Tuning a nanobody against a bacterial Sua5-family protein

The target is a bacterial protein of the Sua5/YciO/YrdC/YwlC family, or possibly one domain of it. The site spans two helical stretches and the loops beside them, and mixes charged, polar and hydrophobic side chains.

Target sequence: MHTVLLAQTDTTVGFLSQDARKLALIKERPDNKPFIQSFDSLQRYSEMGGRVPQKFKNRVRRSKAKTFVINNRSIRIVSSGEHHHLLKQYGWLYSTSANAKGCAFERGFAQSQADIVVEDSRGLYEGKPSSIYRLNAKQIKRLR

The binder is a 112-residue nanobody, numbered straight along its chain rather than by an antibody scheme.

Starting sequence: EVQLVESGGGLVQAGGSLRLSCVASGITVDKHTMAWYRQPPGNERDWVATINLLKTGEADSVKGRFTVSRDNAKNTLYLQMNSLEPEDTATYYCWDYRNKIWGQGTLVTVSS

Co-folded model of the target and the binder:
């Protein structure tokens, strides 16, 4: 999938795609900084070779607005809500905030960069960023 | 030093056309996300059009009338403005999203 979507996520309005290169061009972002990868379920993450220790699976599955760093990959599991319905259509999407680097969200700019605008009853707006946690075999630790 | 210089503004009758130019130095316009903004008299700057490697986009108020483009050989960004209306009267600015640099602006006045 090479389409760039503009949509309200579970945290903030975002650009979403399975094409990380297109997102990097829009954000003018270095190649060595991967985007958050959002999945419609923990099962989808596992099907793509991801692993979460058994003792943490329920915490990850039930998480809301949380990003987990696992083996240097930033991932999010979105198992419910309006954003889940969008993700379910694709299984997973890379995501980033829908703004030019260092700028606030502006709808005109964001629409100019997207191929498709997906708007539900929430509209499109800047929301609070996710909490970030490191997750490994031993622990889940808040990074910010 | 990054510098953006706009030109091509002036007085034009409603229904007319103008082409604005933004000549860049210190950057390569084909590799950056570039935009046109405008500031009507006594108002804030409004987004007009954006261009990057993927695509172009225009504000709804100018869609179908304005077209953004670039000439990589001349390192120049263009704004073709057709079917001009008095509401299009503004100072037009070129913007580089990467370096967050504005040009000095070029005034467009559309008379009725």
């Amino acid at each position: 999938m090479h389409t760039v979507l503009l949509a309200q996520t579970d945290t903030t309005v975002g650009f979403l795609s399975q094409d990380a290169r297109k997102l990097a061009l829009i954000k003018e972002r270095p190649d060595n900084k991967p985007f958050i990868q959002s999945f419609d379920s923990l099962q989808r993450y596992s099907e793509m070779g991801g692993r979460v220790p058994q003792k943490f699976k329920n915490r990850v599955r039930r998480s809301k607005a949380k990003t987990f760093v696992i083996n240097n990959r930033s991932i999010r599991i979105v198992s419910s809500g309006e954003h889940h319905h969008l993700l379910k259509q694709y299984g997973w999407l890379y995501s980033t905030s829908a703004n030019a680097k260092g700028c606030a969200f502006e709808r005109g700019f964001a629409q100019s960069q997207a191929d498709i605008v997906v708007e539900d009853s929430r509209g499109l707006y800047e929301g609070k960023p996710s909490s970030i946690y490191r997750l490994n075999a031993k622990q889940i630790k808040r990074l910010r | 030093e990054v510098q953006l210089v706009e030109s091509g503004g002036g007085l034009v009758q409603a229904g007319g056309s103008l082409r604005l130019s933004c000549v860049a130095s210190g950057i390569t316009v084909d590799k950056h996300t570039m935009a046109w903004y405008r500031q009507p008299p006594g108002n804030e700057r409004d987004w007009v059009a954006t261009i990057n490697l993927l695509k172009t986009g225009e504000a709804d108020s100018v869609k179908g009338r304005f077209t953004v483009s670039r000439d990589n050989a001349k390192n120049t960004l263009y704004l073709q403005m057709n079917s001009l209306e008095p509401e299009d009267t503004a100072t037009y600015y070129c913007w580089d999203y990467r370096n967050k640099i504005w040009g000095q602006g070029t005034l467009v006045t559309v008379s009725s």

Every structure and outcome here is a computational prediction, not a measurement. Each variant adds one binder mutation to the current lead, initially the starting design, and is compared with that lead.

We begin with R98K in CDR3. The arginine lies against the target's E28, forming a salt bridge and a backbone hydrogen bond with it. The predicted effect is a probable impairment, so the starting design stays. The variant has no reliable pose to inspect. Lysine keeps the charge, which suggests that arginine's reach or its flat, multi-donor tip also matters.

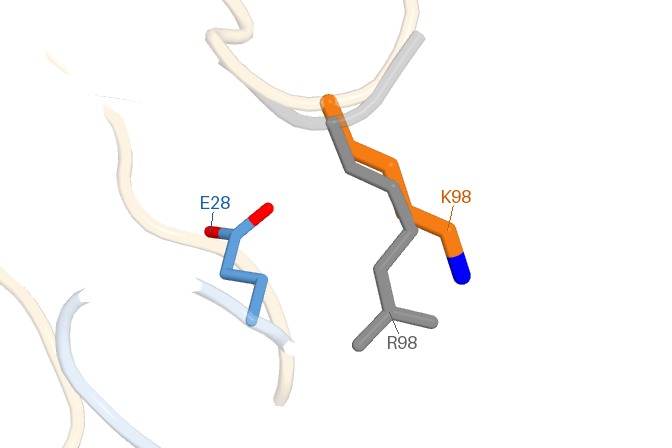
R98K beside the target's E28, with the old side chain in gray, the new one in orange and target residues in blue. Only one of the repeated predictions is pictured each time, with dashes for its possible hydrogen bonds; the text counts only contacts that most of the models share.

D30E lengthens an acidic CDR1 residue that has no consistent contact with the target. Carrying it, the binder is predicted to bind better, and this variant becomes the current lead. E30 makes no lasting contact either. The binder's framework residue Y37 now packs against the target's E106, but the contacts do not really explain the gain.

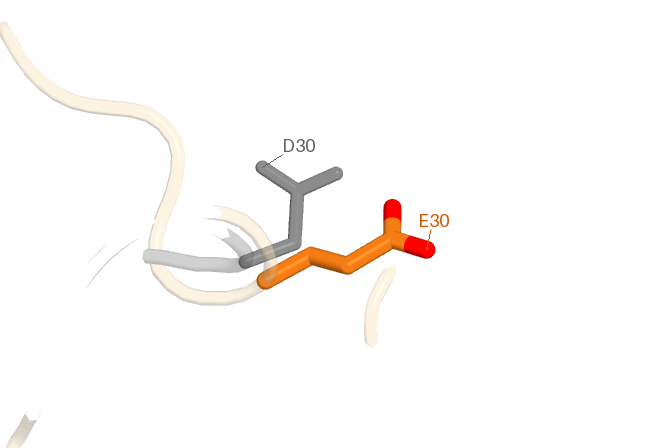
D30E, with no target residue close enough to draw.

Y97M replaces a CDR3 tyrosine that rests on the target's A100 and F109. It likely makes a much looser binder and is dropped. The complex can no longer be modelled with confidence. Methionine is hydrophobic but flexible, and may be a poor substitute for a rigid ring against F109.

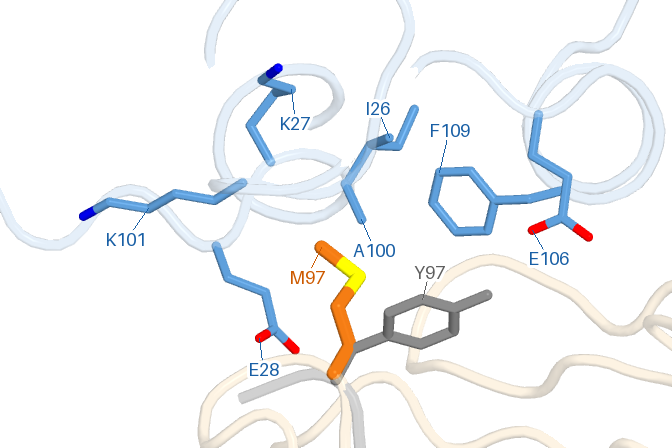
Y97M among target residues including A100 and F109.

T33Y alters a CDR1 threonine that hydrogen bonds to the target's E28 through both backbone and side chain. As a result, much of the predicted affinity is lost, and T33 stays. No dependable pose emerges. A residue whose backbone sits this close to the target probably has no room for a large ring.

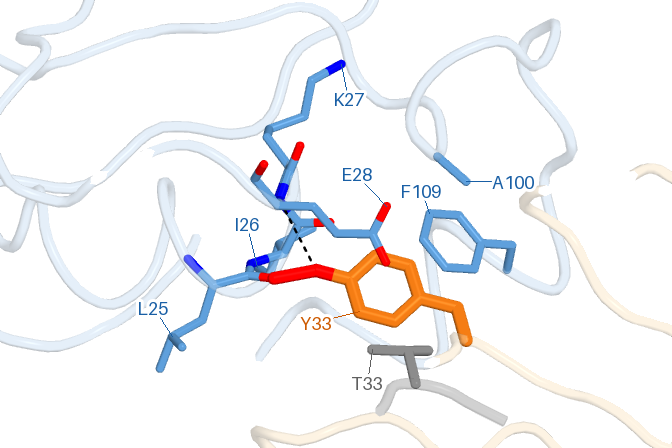
T33Y near the target's I26, E28 and F109.

N52S shortens a CDR2 asparagine that hydrogen bonds to the target's Q113. In the prediction it is a large improvement, and it joins D30E in the current lead. Serine keeps the bond to Q113. Nearby, the binder's K55 gives up its packing on the target's S112 and gains a backbone hydrogen bond to Q113. The shorter side chain may let the loop settle more snugly against this helix.

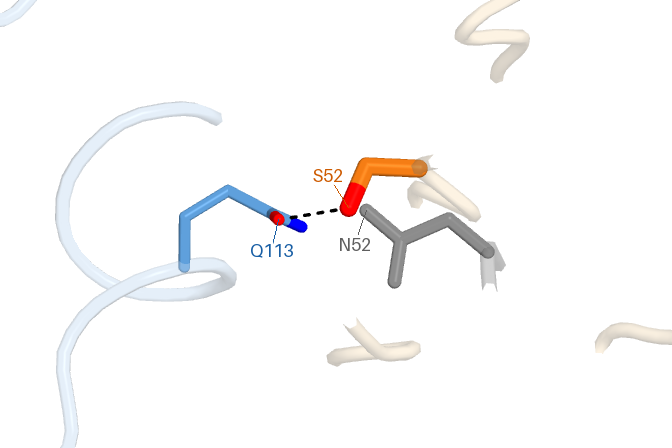
N52S next to the target's Q113.

Y97W enlarges the ring at binder position 97, where tyrosine now touches the target's A100, C103 and F109. With this mutation, modelled binding is far weaker than the current lead's, so tyrosine remains. Tryptophan keeps A100 and F109, leaves C103 and reaches the target's I26, K27 and N99. Other contacts form too, but the binder loses hydrogen bonds from Y37 to the target's E106 and from K100 to the backbone of the target's G102. Taken with methionine, this suggests a spot that fits tyrosine's particular size and shape.

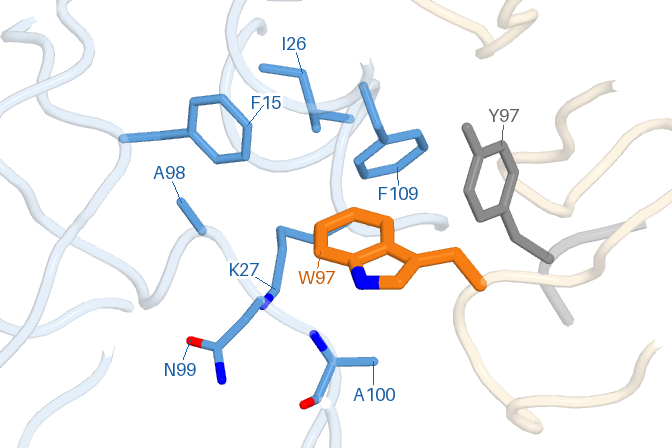
Y97W among target residues including I26, K27, N99, A100 and F109.

G57V adds a branched side chain in CDR2, where glycine only grazes the target's S112. It likely loosens binding and is not kept. Valine packs on the target's Q111 and S112, and the binder shifts its pose. The binder's T33 loses both hydrogen bonds to the target's E28 and bonds to Q113 instead, while the target's S112 trades the binder's W47 for T50 and S52. The added bulk seems to push the binder out of a better arrangement.

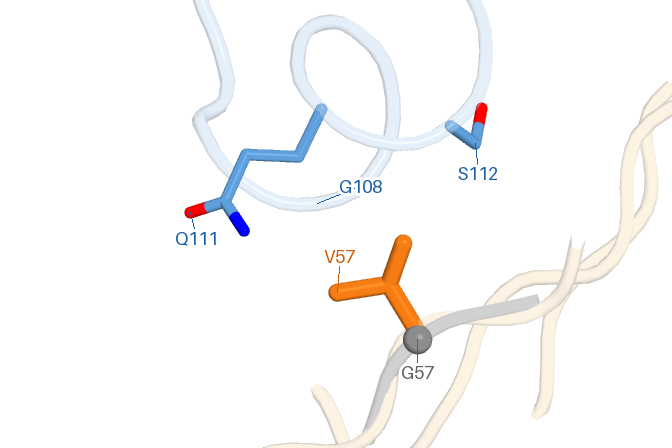
G57V near the target's G108, Q111 and S112, with the old binder laid onto the new pose.

T33S removes a methyl group from the threonine, which in the current lead bonds to the target's E28 and also touches its F109. Predicted affinity rises as a result, and the mutation is carried forward with D30E and N52S. Serine keeps both hydrogen bonds and lets go of F109. The binder's W47 now packs on the target's Q111, and its L53 on the target's E28, although R98 ends up near the like-charged target residue K101. As the tyrosine result hinted, this position appears cramped, and trimming it may ease the fit.

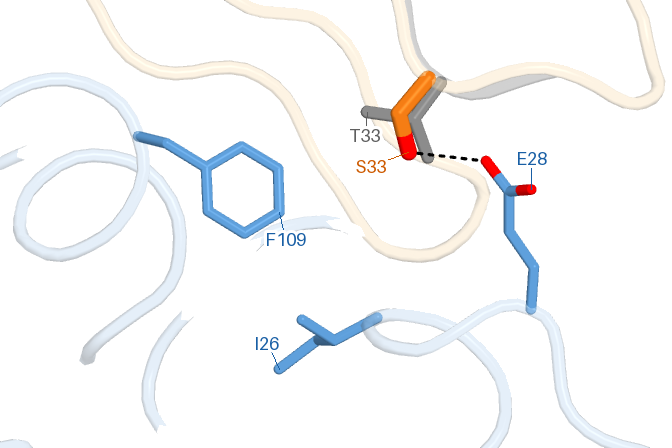
T33S beside the target's I26, E28 and F109.

T50Q puts a longer polar side chain in place of a CDR2 threonine that packs on the target's F109. The computed outcome is a large impairment, and the lead is unchanged. Glutamine still touches F109 and even adds a hydrogen bond to the target's S112. The binder's W47 trades the target's Q111 for F109, and its K100 trades C103 for G102. The new bond may not repay the cost of fitting a long amide beside a hydrophobic ring.

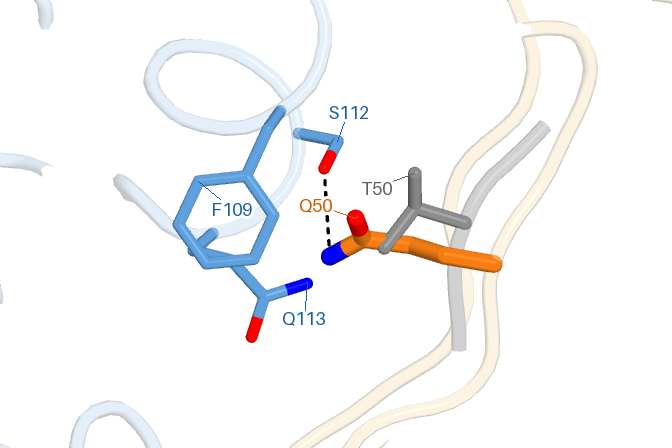
T50Q near the target's F109, S112 and Q113.

L53G strips the side chain from a CDR2 leucine lying against the target's L25 and E28. Without it, the binder is expected to bind much more weakly, so leucine stays. The modelling cannot place this variant with any certainty. Glycine offers nothing to cover L25, and it may also make the loop floppier.

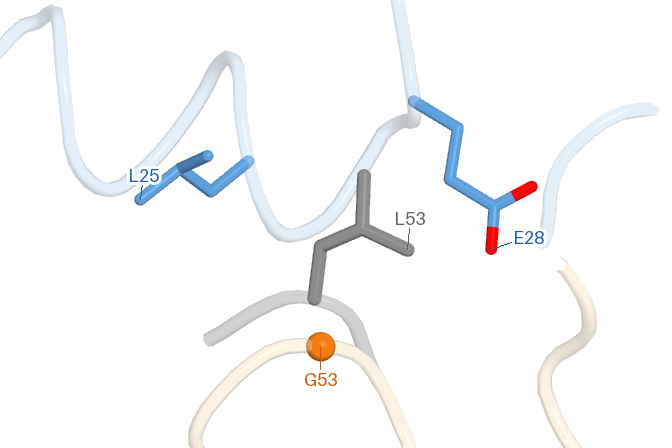
L53G beside the target's L25 and E28.

S33A removes the hydroxyl that supplies one of this residue's two hydrogen bonds to the target's E28. It likely makes the binder neither tighter nor looser, and the current lead keeps serine. Alanine retains only the backbone bond. Across the residues tried here, small size seems to count for more than the hydroxyl.

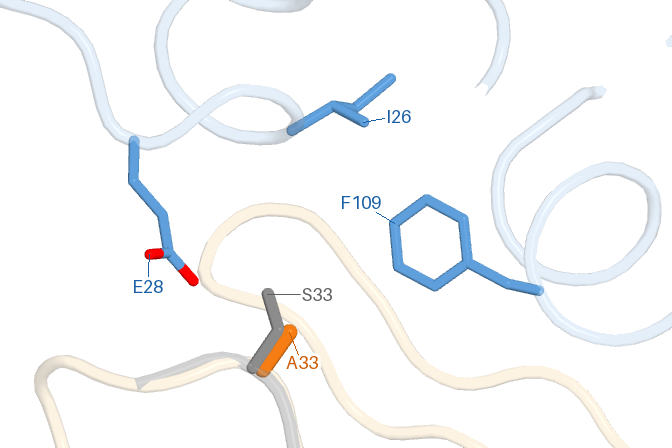
S33A near the target's I26, E28 and F109.

T28E places a negative charge on a CDR1 position that makes no regular contact with the target. Predicted affinity is neither gained nor lost, and the mutation is set aside. The binder's new glutamate also stays clear of the target, which probably explains why it matters so little.

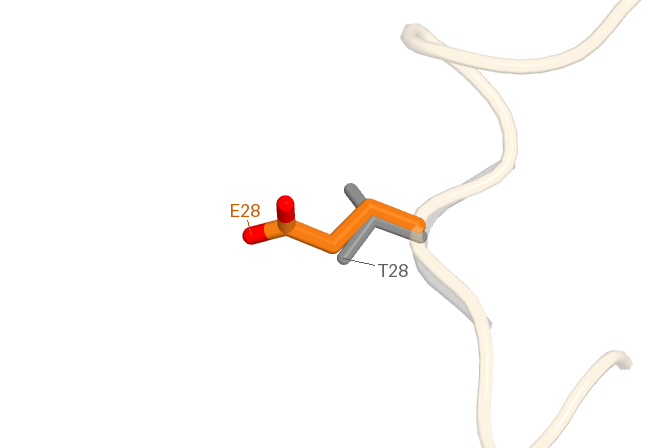
T28E on the binder, with no target residue near enough to show.

L53M swaps the leucine on the target's L25 and E28 for an unbranched side chain of similar size. By prediction this is a probable wash, so the lead keeps leucine. Methionine packs on the same two residues, and the binder's T50 picks up a contact with the target's S112. Given the glycine result, the position seems to need hydrophobic bulk without being fussy about its shape.

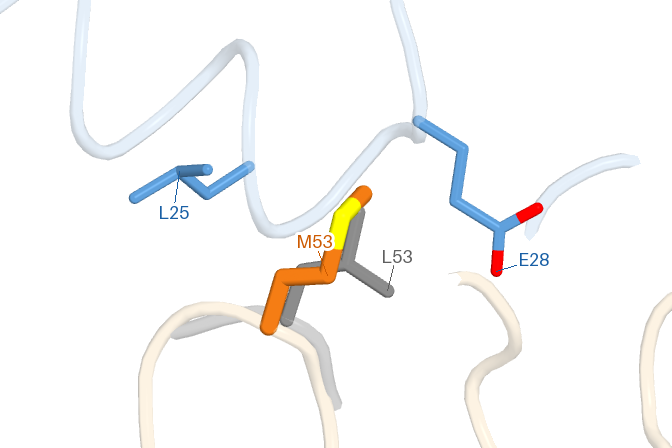
L53M against the target's L25 and E28.

S52I exchanges the serine that hydrogen bonds to the target's Q113 for a branched hydrophobic residue. Carrying it, the binder is severely impaired in predicted binding, and serine is retained. No trustworthy pose is found. Isoleucine cannot make the side-chain bond that asparagine and serine both make, and it adds bulk where the smallest of the three does best.

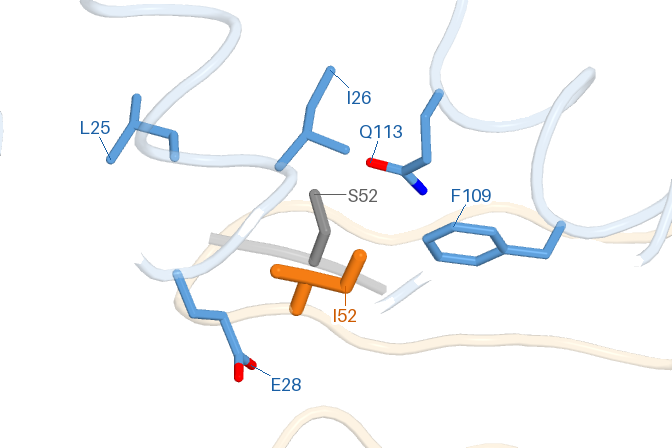
S52I among target residues including I26, F109 and Q113.

G57Y puts an aromatic ring on the glycine that just brushes the target's S112. It likely makes a far looser binder and is discarded. The way this variant would dock is left uncertain. With valine harmful and tyrosine more so, there is probably little space between this part of CDR2 and the target's helix.

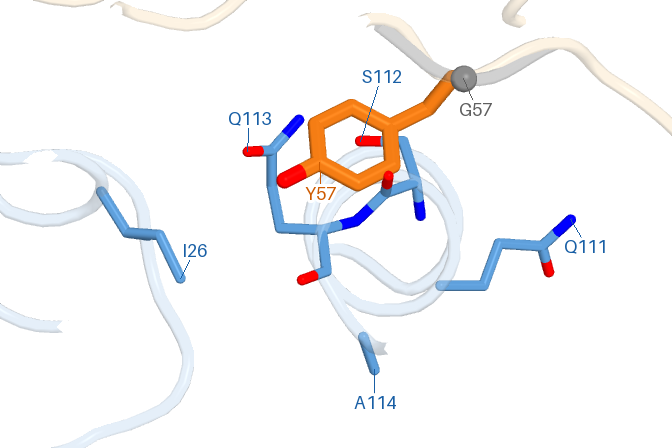
G57Y near the target's Q111, S112 and Q113, with the variant laid onto the earlier design's pose.

The best design overall carries D30E/T33S/N52S. Its interface is modelled with confidence, and it is predicted to bind far better than the starting design.

Final sequence: EVQLVESGGGLVQAGGSLRLSCVASGITVEKHSMAWYRQPPGNERDWVATISLLKTGEADSVKGRFTVSRDNAKNTLYLQMNSLEPEDTATYYCWDYRNKIWGQGTLVTVSS

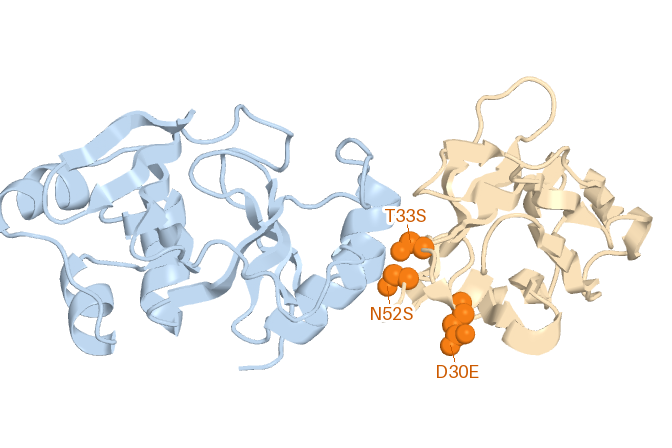
The final complex, with the target in pale blue, the binder in pale orange and the side chains that differ from the start as orange spheres.

So what does this target want? Around its E28, the predictions favor the binder's arginine at 98 for a salt bridge and a small residue at 33, serine or alanine, whose backbone can hydrogen bond. On the target's F109, they favor tyrosine at 97 and a compact threonine at 50. The target's Q113 suits a short polar serine at 52, and its L25 suits leucine or methionine at 53. Glycine is preferred at 57, and glutamate at 30 helps for reasons that remain unclear.

Other binder positions support the modelled interface but were never varied. Y37 bonds to the target's E106, W47 lies on the helix at G108, Q111 and S112, and L54 covers K22, L25 and I26. The binder's K55 pairs with the target's D115, and its K100 meets G102 and C103.

The predictions argue against added bulk at binder positions 33, 50, 52 and 57, against emptying 53, and against even related replacements for Y97 and R98. Extra contacts are no guarantee of a gain: tryptophan at 97, valine at 57 and glutamine at 50 all make new ones, and all are predicted to weaken binding.